# Side-chain swaps in a minibinder against acylphosphatase

The target is acylphosphatase from Bacillaceae.

Target sequence: MIRLQGIVKGKVQGVGFRHFVKMEAAEHEIKGWVRNLSDGTVEFEAEGPEGNVDEFVAALEQGQRPAKVDSVETNKIQPLENEKGFRQRSTR

Starting binder: SYRLRMAKRALFLSIVIAGYSNEVDQRFVERTRAATTVAEVEALAAEFREFAANHEPVPGAGDDDGNV

Co-folded model of the target and the binder:
């Protein structure tokens, strides 16, 4: 189990991207959350088996039209290990 | 299989767009992920549509820019 904090840059707000992120999390059994940031980026935390988290990040890097992902920057953080599901949080 | 994967992705997206509570969403998501046939996924989709007809989603807590 690993947990990543990530920032997604690109044309990623107002284009259905957070729904895409939640769908990818459902498919890859990822726990965590996603939100818009006021600077135009999308922030997430993703926890799961390392292979699943890697696949999740790769899917975000590819993106889905009409979103255009320029980069995904991540760091490892401490797993929570008791989080249930993957949710959308309020914009910050 | 490709057909099974695509059926699951369609249902996952429907659940995500509807936006129920985390507990409700995860119950449908876990059952969808565990399905092994397209027929099972289609039955789950019908169950989810019936659930949606009888329950209001949880309103979002934060602002969205209004675009999808």
């Amino acid at each position: 189990m690993i947990r990543l904090q990530g920032i997604v840059k690109g044309k990623v707000q107002g284009v259905g991207f957070r729904h895409f992120v939640k769908m990818e999390a459902a498919e890859h059994e990822i726990k965590g959350w996603v939100r818009n940031l006021s600077d135009g980026t999308v922030e997430f935390e993703a926890e799961g088996p390392e292979g699943n988290v890697d696949e999740f990040v790769a899917a975000l890097e590819q993106g889905q039209r009409p979103a255009k992902v320029d980069s995904v920057e991540t760091n490892k953080i401490q797993p929570l290990e008791n989080e249930k599901g993957f949710r959308q949080r309020s914009t910050r | 299989s490709y057909r099974l994967r695509m059926a699951k992705r369609a249902l996952f997206l429907s659940i995500v767009i509807a936006g129920y509570s985390n507990e409700v969403d995860q119950r449908f998501v876990e059952r969808t992920r565990a399905a092994t046939t397209v027929a099972e996924v289609e039955a789950l989709a019908a169950e989810f549509r019936e659930f949606a007809a009888n329950h209001e989603p949880v309103p979002g807590a934060g602002d969205d820019d209004g675009n999808v």

Every structure and outcome here is a computed prediction, with no measurement behind it.

## 1. V16F

What happens when binder V16, which lies in helix 1 against target H19 and K22, becomes phenylalanine?

Predicted binding is essentially unchanged, and the starting design remains the running best. The ring rests against target K22, M23 and A26, reaching farther along the target helix but giving up this position's contact with H19.

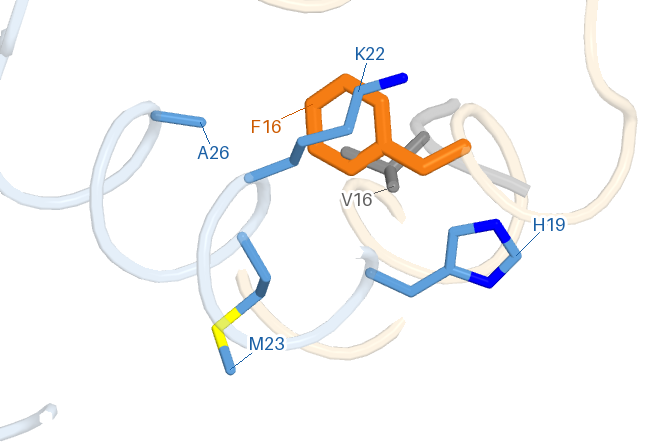
V16F with target H19, K22, M23 and A26, showing the old side chain in gray, the new one in orange and target residues in blue. Each close-up shows one of several predicted models, with close polar atoms joined by dashes; the text counts only contacts that most of the models share.

## 2. D65E

Binder D65 sits in a loop and has no lasting contact with the target. Does a longer acidic side chain matter here?

The predicted effect is neutral, so the swap is dropped. The glutamate keeps the same charge and only grazes target S90.

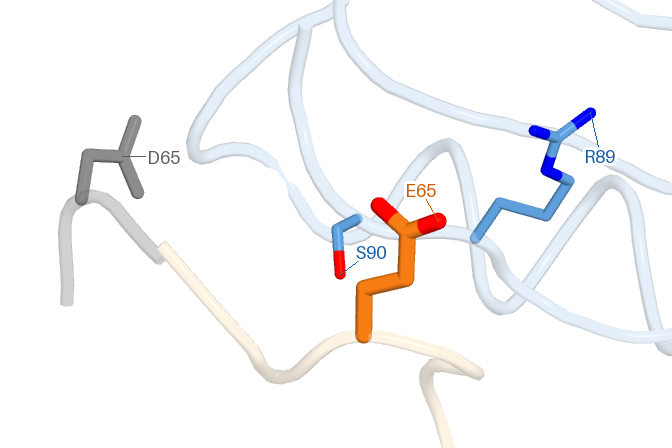
D65E near target R89 and S90, with the old binder overlaid on the new pose.

## 3. V16F+R33Q+A52V

Binder V16 touches target H19 and K22. In helix 2, binder R33 hydrogen-bonds to the backbone of target A26 and leans on target E29, while binder A52 in helix 3 is off the interface. How do these swaps fare together?

They bring a predicted gain, and this variant becomes the running best. F16 now spans target H19, K22, M23 and A26, with a backbone hydrogen bond to H19. Binder Q33 keeps the hydrogen bond but leaves target E29, and V52 stays out of contact. Elsewhere, binder N22 picks up target R87.

Broader coverage by the ring may help, but V16F alone was neutral, so no single swap can take the credit.

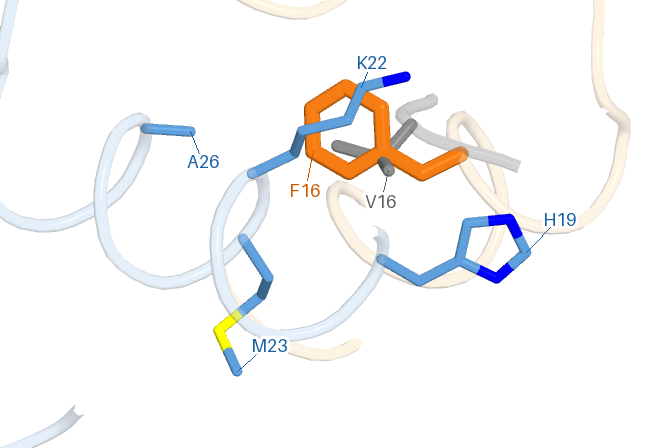
V16F beside target H19, K22, M23 and A26.

## 4. F16V+N22Q

Binder F16 covers target H19, K22, M23 and A26. Binder N22, in helix 2, lies against target R87 and hydrogen-bonds to the backbone of target Q88. What follows from shrinking the first and lengthening the second?

The result is a large predicted loss, and neither swap is kept. The variant cannot be placed reliably on the target, so its contacts are unknown. Valine was tolerated in the starting design, which suggests that the longer glutamine may misplace its amide, though the swaps are not separated here.

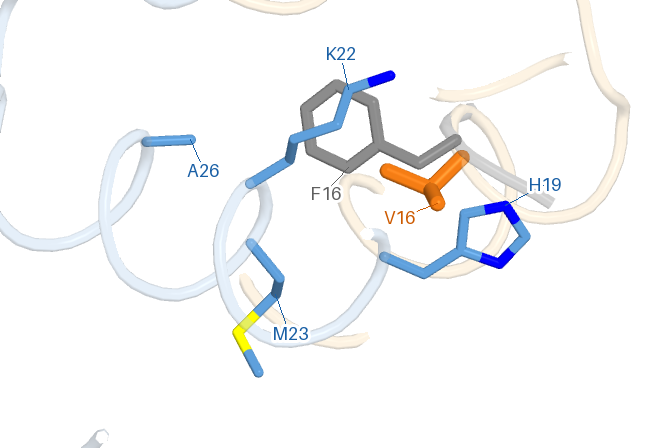
F16V with target H19, K22, M23 and A26, the variant overlaid on the earlier design's pose.

## 5. F16Y+N22Y+Q33H

Binder F16 sits on the target helix around M23, while binder N22 and Q33 hydrogen-bond to the target backbone at Q88 and A26. What if the ring gains a hydroxyl and both amides become aromatic?

Predicted binding is sharply reduced, and the running best stands. No trustworthy bound arrangement emerges. The new rings may fail to reproduce the amides' hydrogen bonds, or the hydroxyl may suit a largely nonpolar patch poorly.

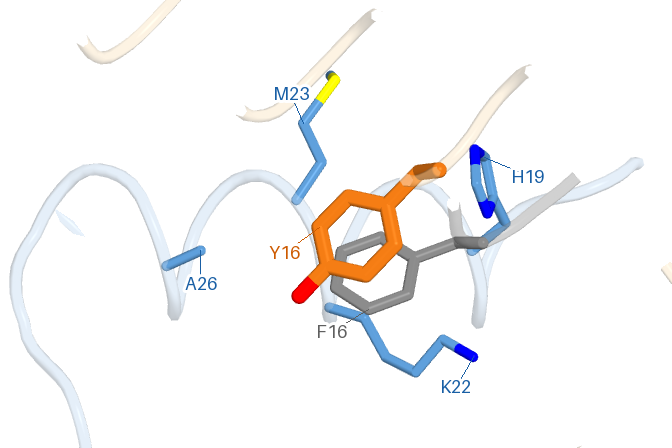
F16Y beside target H19, K22, M23 and A26.

## 6. E42Q

Binder E42, in helix 3, does not engage the target. Does removing its charge make a difference?

Predicted binding stays about level, and the swap is set aside. The glutamine does not engage the target either.

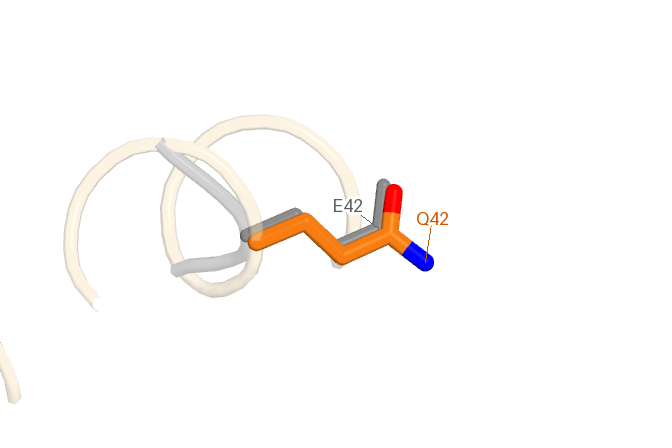
E42Q, with no target residue near enough to draw.

## 7. L13I+Q26R+N67I

In the binder, L13 of helix 1 contacts target H19, Q26 of helix 2 skims target K84, G85 and F86, and loop residue N67 has no settled partner. What do two isoleucines and an arginine do here?

They are predicted to diminish binding and are not carried forward. I13 meets target M23 instead of H19, R26 lies against target K84, and I67 brushes target H19. Binder D63 also loses its salt bridge to target R18. Branching near the helix backbone, or placing arginine beside lysine, could contribute to the loss.

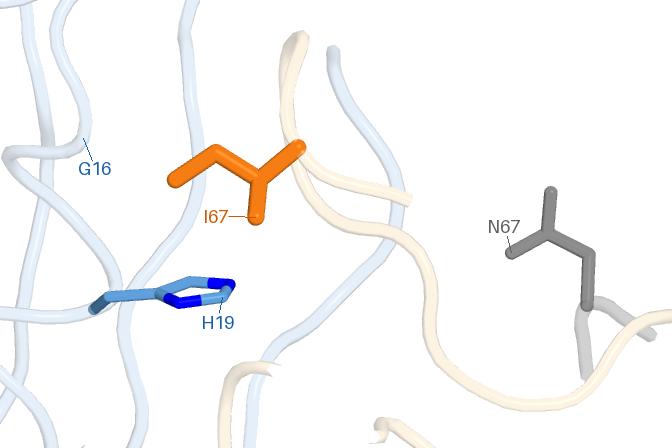
N67I near target G16 and H19, with the old binder overlaid on the new pose.

## 8. R9V+G62Y+D65N

Binder R9, in helix 1, lies across target M23 and E27 and forms salt bridges with target E24 and E27. In the binder's loop, G62 grazes target Q88 and D65 has no regular contact. How does replacing all three turn out?

The predicted effect is strongly negative, leaving the running best in place. The variant finds no dependable position on the target. Losing the arginine is a plausible cause, since valine cannot pair with glutamates, but the loop swaps may contribute.

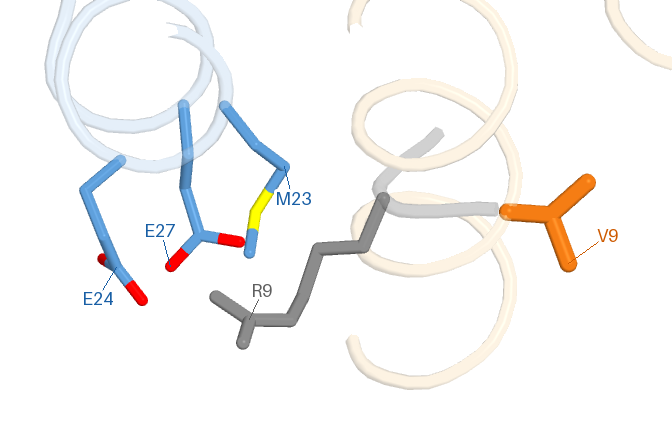
R9V with target M23, E24 and E27, the variant overlaid on the earlier design's pose.

## 9. E23D

Binder E23, in helix 2, has no stable partner on the target. What does shortening it by one carbon do?

It leaves predicted binding much as it was, and the variant is not adopted. The aspartate likewise finds no partner.

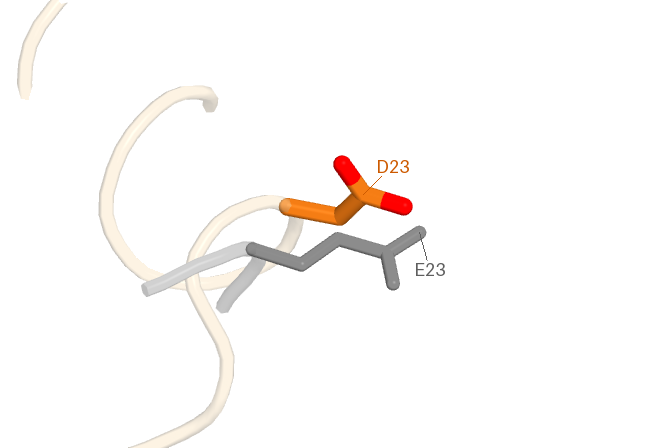
E23D, with no target residue within drawing range.

## 10. I17K+E23D

Binder I17, in helix 1, only brushes target H19, and binder E23 remains out of contact. What if a lysine at 17 accompanies the aspartate?

Predicted binding is improved, and both swaps enter the running best. K17 makes fuller contact with target H19, while D23 stays unpaired. The gain comes despite the loss of the salt bridge between binder D63 and target R18.

Because E23D alone was neutral, the comparison points to I17K, alone or in concert with it. Lysine's long, flexible chain may reach the histidine ring more easily while keeping its charge in water.

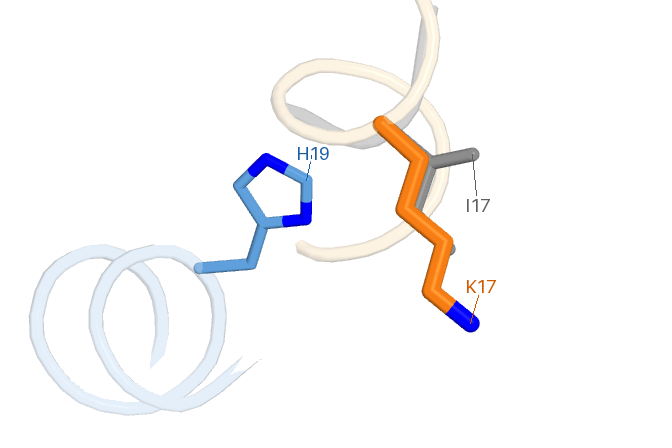
I17K beside target H19.

## 11. E42Q

Binder E42 is still off the interface. Does glutamine behave differently in the new running best?

Again there is no appreciable predicted change, and E42 stays. Neither side chain holds a contact with the target.

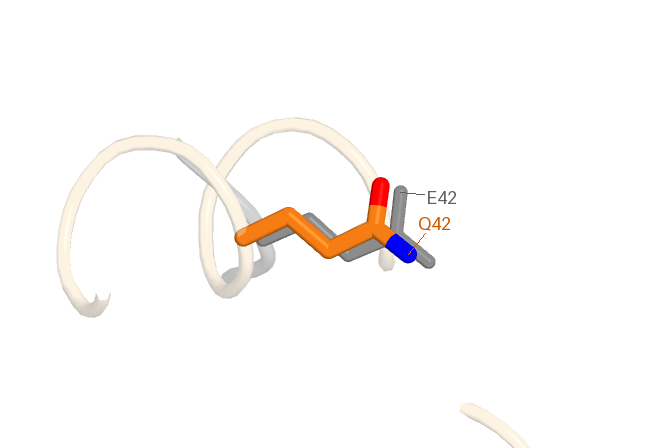
E42Q, with no target residue close enough to show.

## 12. S14A

Binder S14 belongs to helix 1 but makes no persistent target contact. Does its hydroxyl matter?

The predicted effect is negligible, so serine is retained. Alanine generally favors helices, but it adds no target contact here.

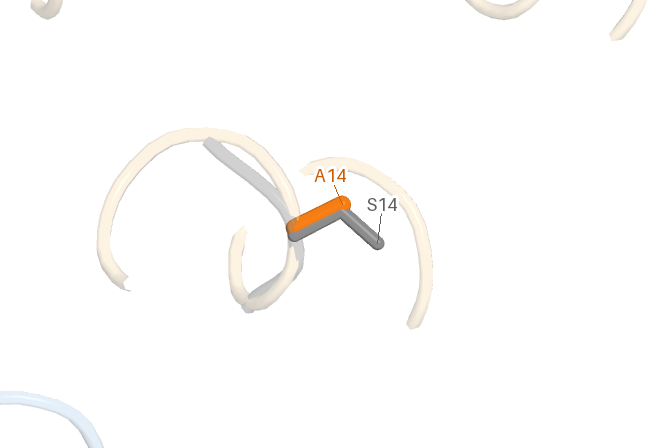
S14A, with no target residue near enough to appear.

## 13. F28W

Binder F28, in helix 2, has no steady partner on the target. What comes of a larger aromatic ring?

This swap is predicted to boost binding and joins the running best. W28 does not engage the target either, so its contacts do not explain the gain. One possibility is that it steadies the binder's own helices.

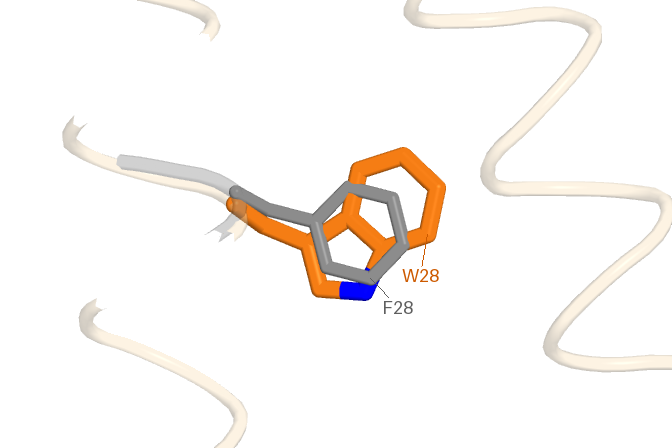
F28W, with no target residue close enough to draw.

## 14. R9L+D63K

Binder R9 pairs with target E24 and E27 and rests on target M23, while binder loop residue D63 skims target Q88, R89 and S90. What happens when the first loses its charge and the second reverses it?

A large predicted loss follows, and the variant is discarded. L9 still touches target M23 and E27, but the salt bridges are gone. K63 contacts target Q88 and brings a positive charge near target K22, which loses its salt bridge to binder D25. New hydrogen bonds from the binder's tail to target T91 and G16 do not compensate.

Both swaps appear to spoil the charge match. Together with variant 8, this suggests that nonpolar contact is insufficient at position 9, although R9 is never changed alone.

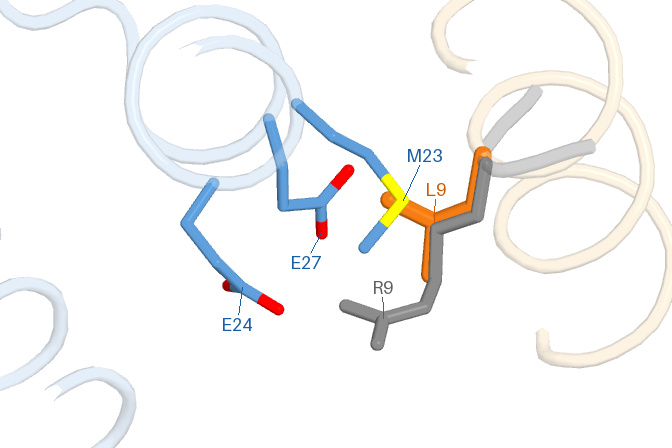
R9L beside target M23, E24 and E27.

## 15. F16Y+Q26M+Q33I

Binder F16 covers target H19, K22, M23 and A26. Binder Q26 grazes target K84 through F86, and binder Q33 hydrogen-bonds to the backbone of target A26. How does tyrosine fare alongside two nonpolar replacements?

Predicted binding is greatly reduced, so none is kept. Y16 loses target A26, M26 settles against target G85, and I33 only brushes target A26 and E29. The salt bridge from binder D25 to target K22 also disappears.

Isoleucine's side chain cannot supply the hydrogen bond, which may account for part of the loss. Both tyrosine variants also replace Q33, so the blame cannot be assigned to either position.

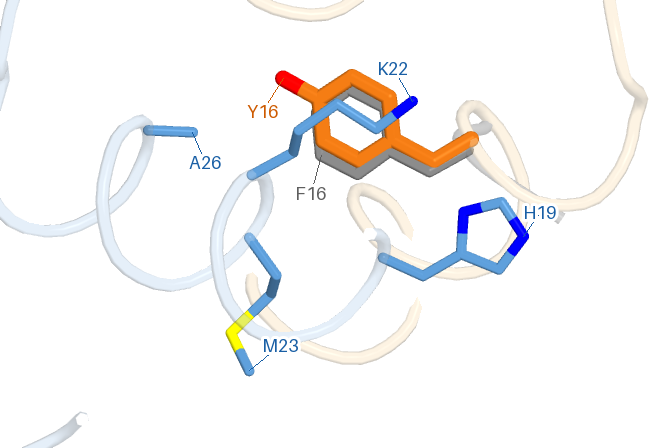
F16Y with target H19, K22, M23 and A26.

## 16. F12L+D23E+V68I

Binder F12, in helix 1, contacts target M23, A26 and E27. Binder D23 by now forms a salt bridge with target R87, and the binder's terminal V68 has no fixed partner. What do these conservative swaps change?

Predicted binding is about the same, and the running best is retained. L12 keeps target M23 and A26 but loses E27, binder E23 preserves the salt bridge, and I68 remains free. Keeping the nonpolar contact and the negative charge seems to suffice.

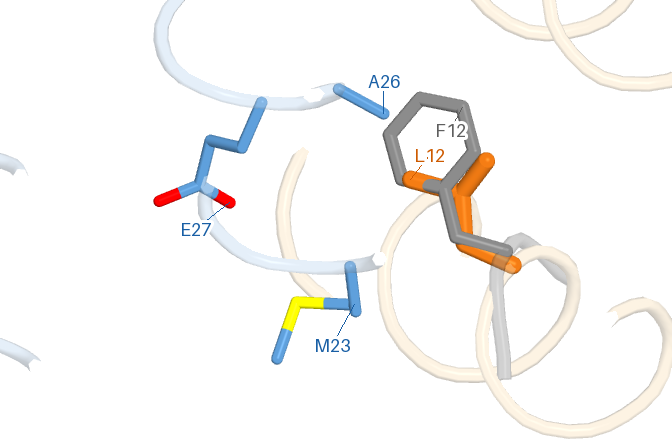
F12L beside target M23, A26 and E27.

## The final design and what the target favors

The overall best is variant 13, which carries V16F+I17K+E23D+F28W+R33Q+A52V. It shows a large predicted gain over the start, and its interface is modelled with confidence.

Final binder: SYRLRMAKRALFLSIFKAGYSNDVDQRWVERTQAATTVAEVEALAAEFREFVANHEPVPGAGDDDGNV

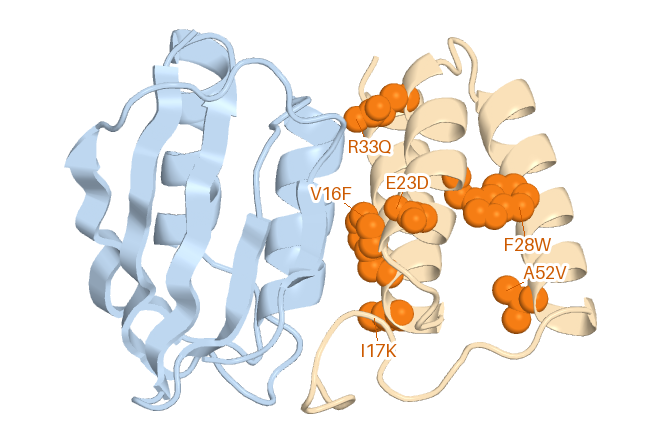
The final complex, with the target in pale blue, the binder in pale orange and side chains that differ from the start as orange spheres.

The predictions favor a binder whose helix 1 follows the target helix from H19 to E27. Arginines at binder positions 5 and 9 meet the acidic end, both pairing with target E27 and R9 also with E24. Nonpolar side chains at 12, 13 and 16 gather around target M23. Phenylalanine or leucine appears acceptable at 12, while the best design has leucine at 13, phenylalanine at 16 and a lysine at 17 against target H19.

On binder helix 2, the predictions favor polar partners: N22 and Q33 for hydrogen bonds to the target backbone, either acid at 23 for target R87, and D25 for target K22. Tryptophan is preferred at 28 without directly engaging the target. In the loop, binder D65 pairs with target R18, though loop contacts shift between designs.

The predicted losses all come from combined swaps, so the cautions are tentative. They argue against removing the charge at binder position 9, placing positive side chains near target K22 or K84, and changing binder F16 together with the hydrogen-bonding amides at 22 or 33.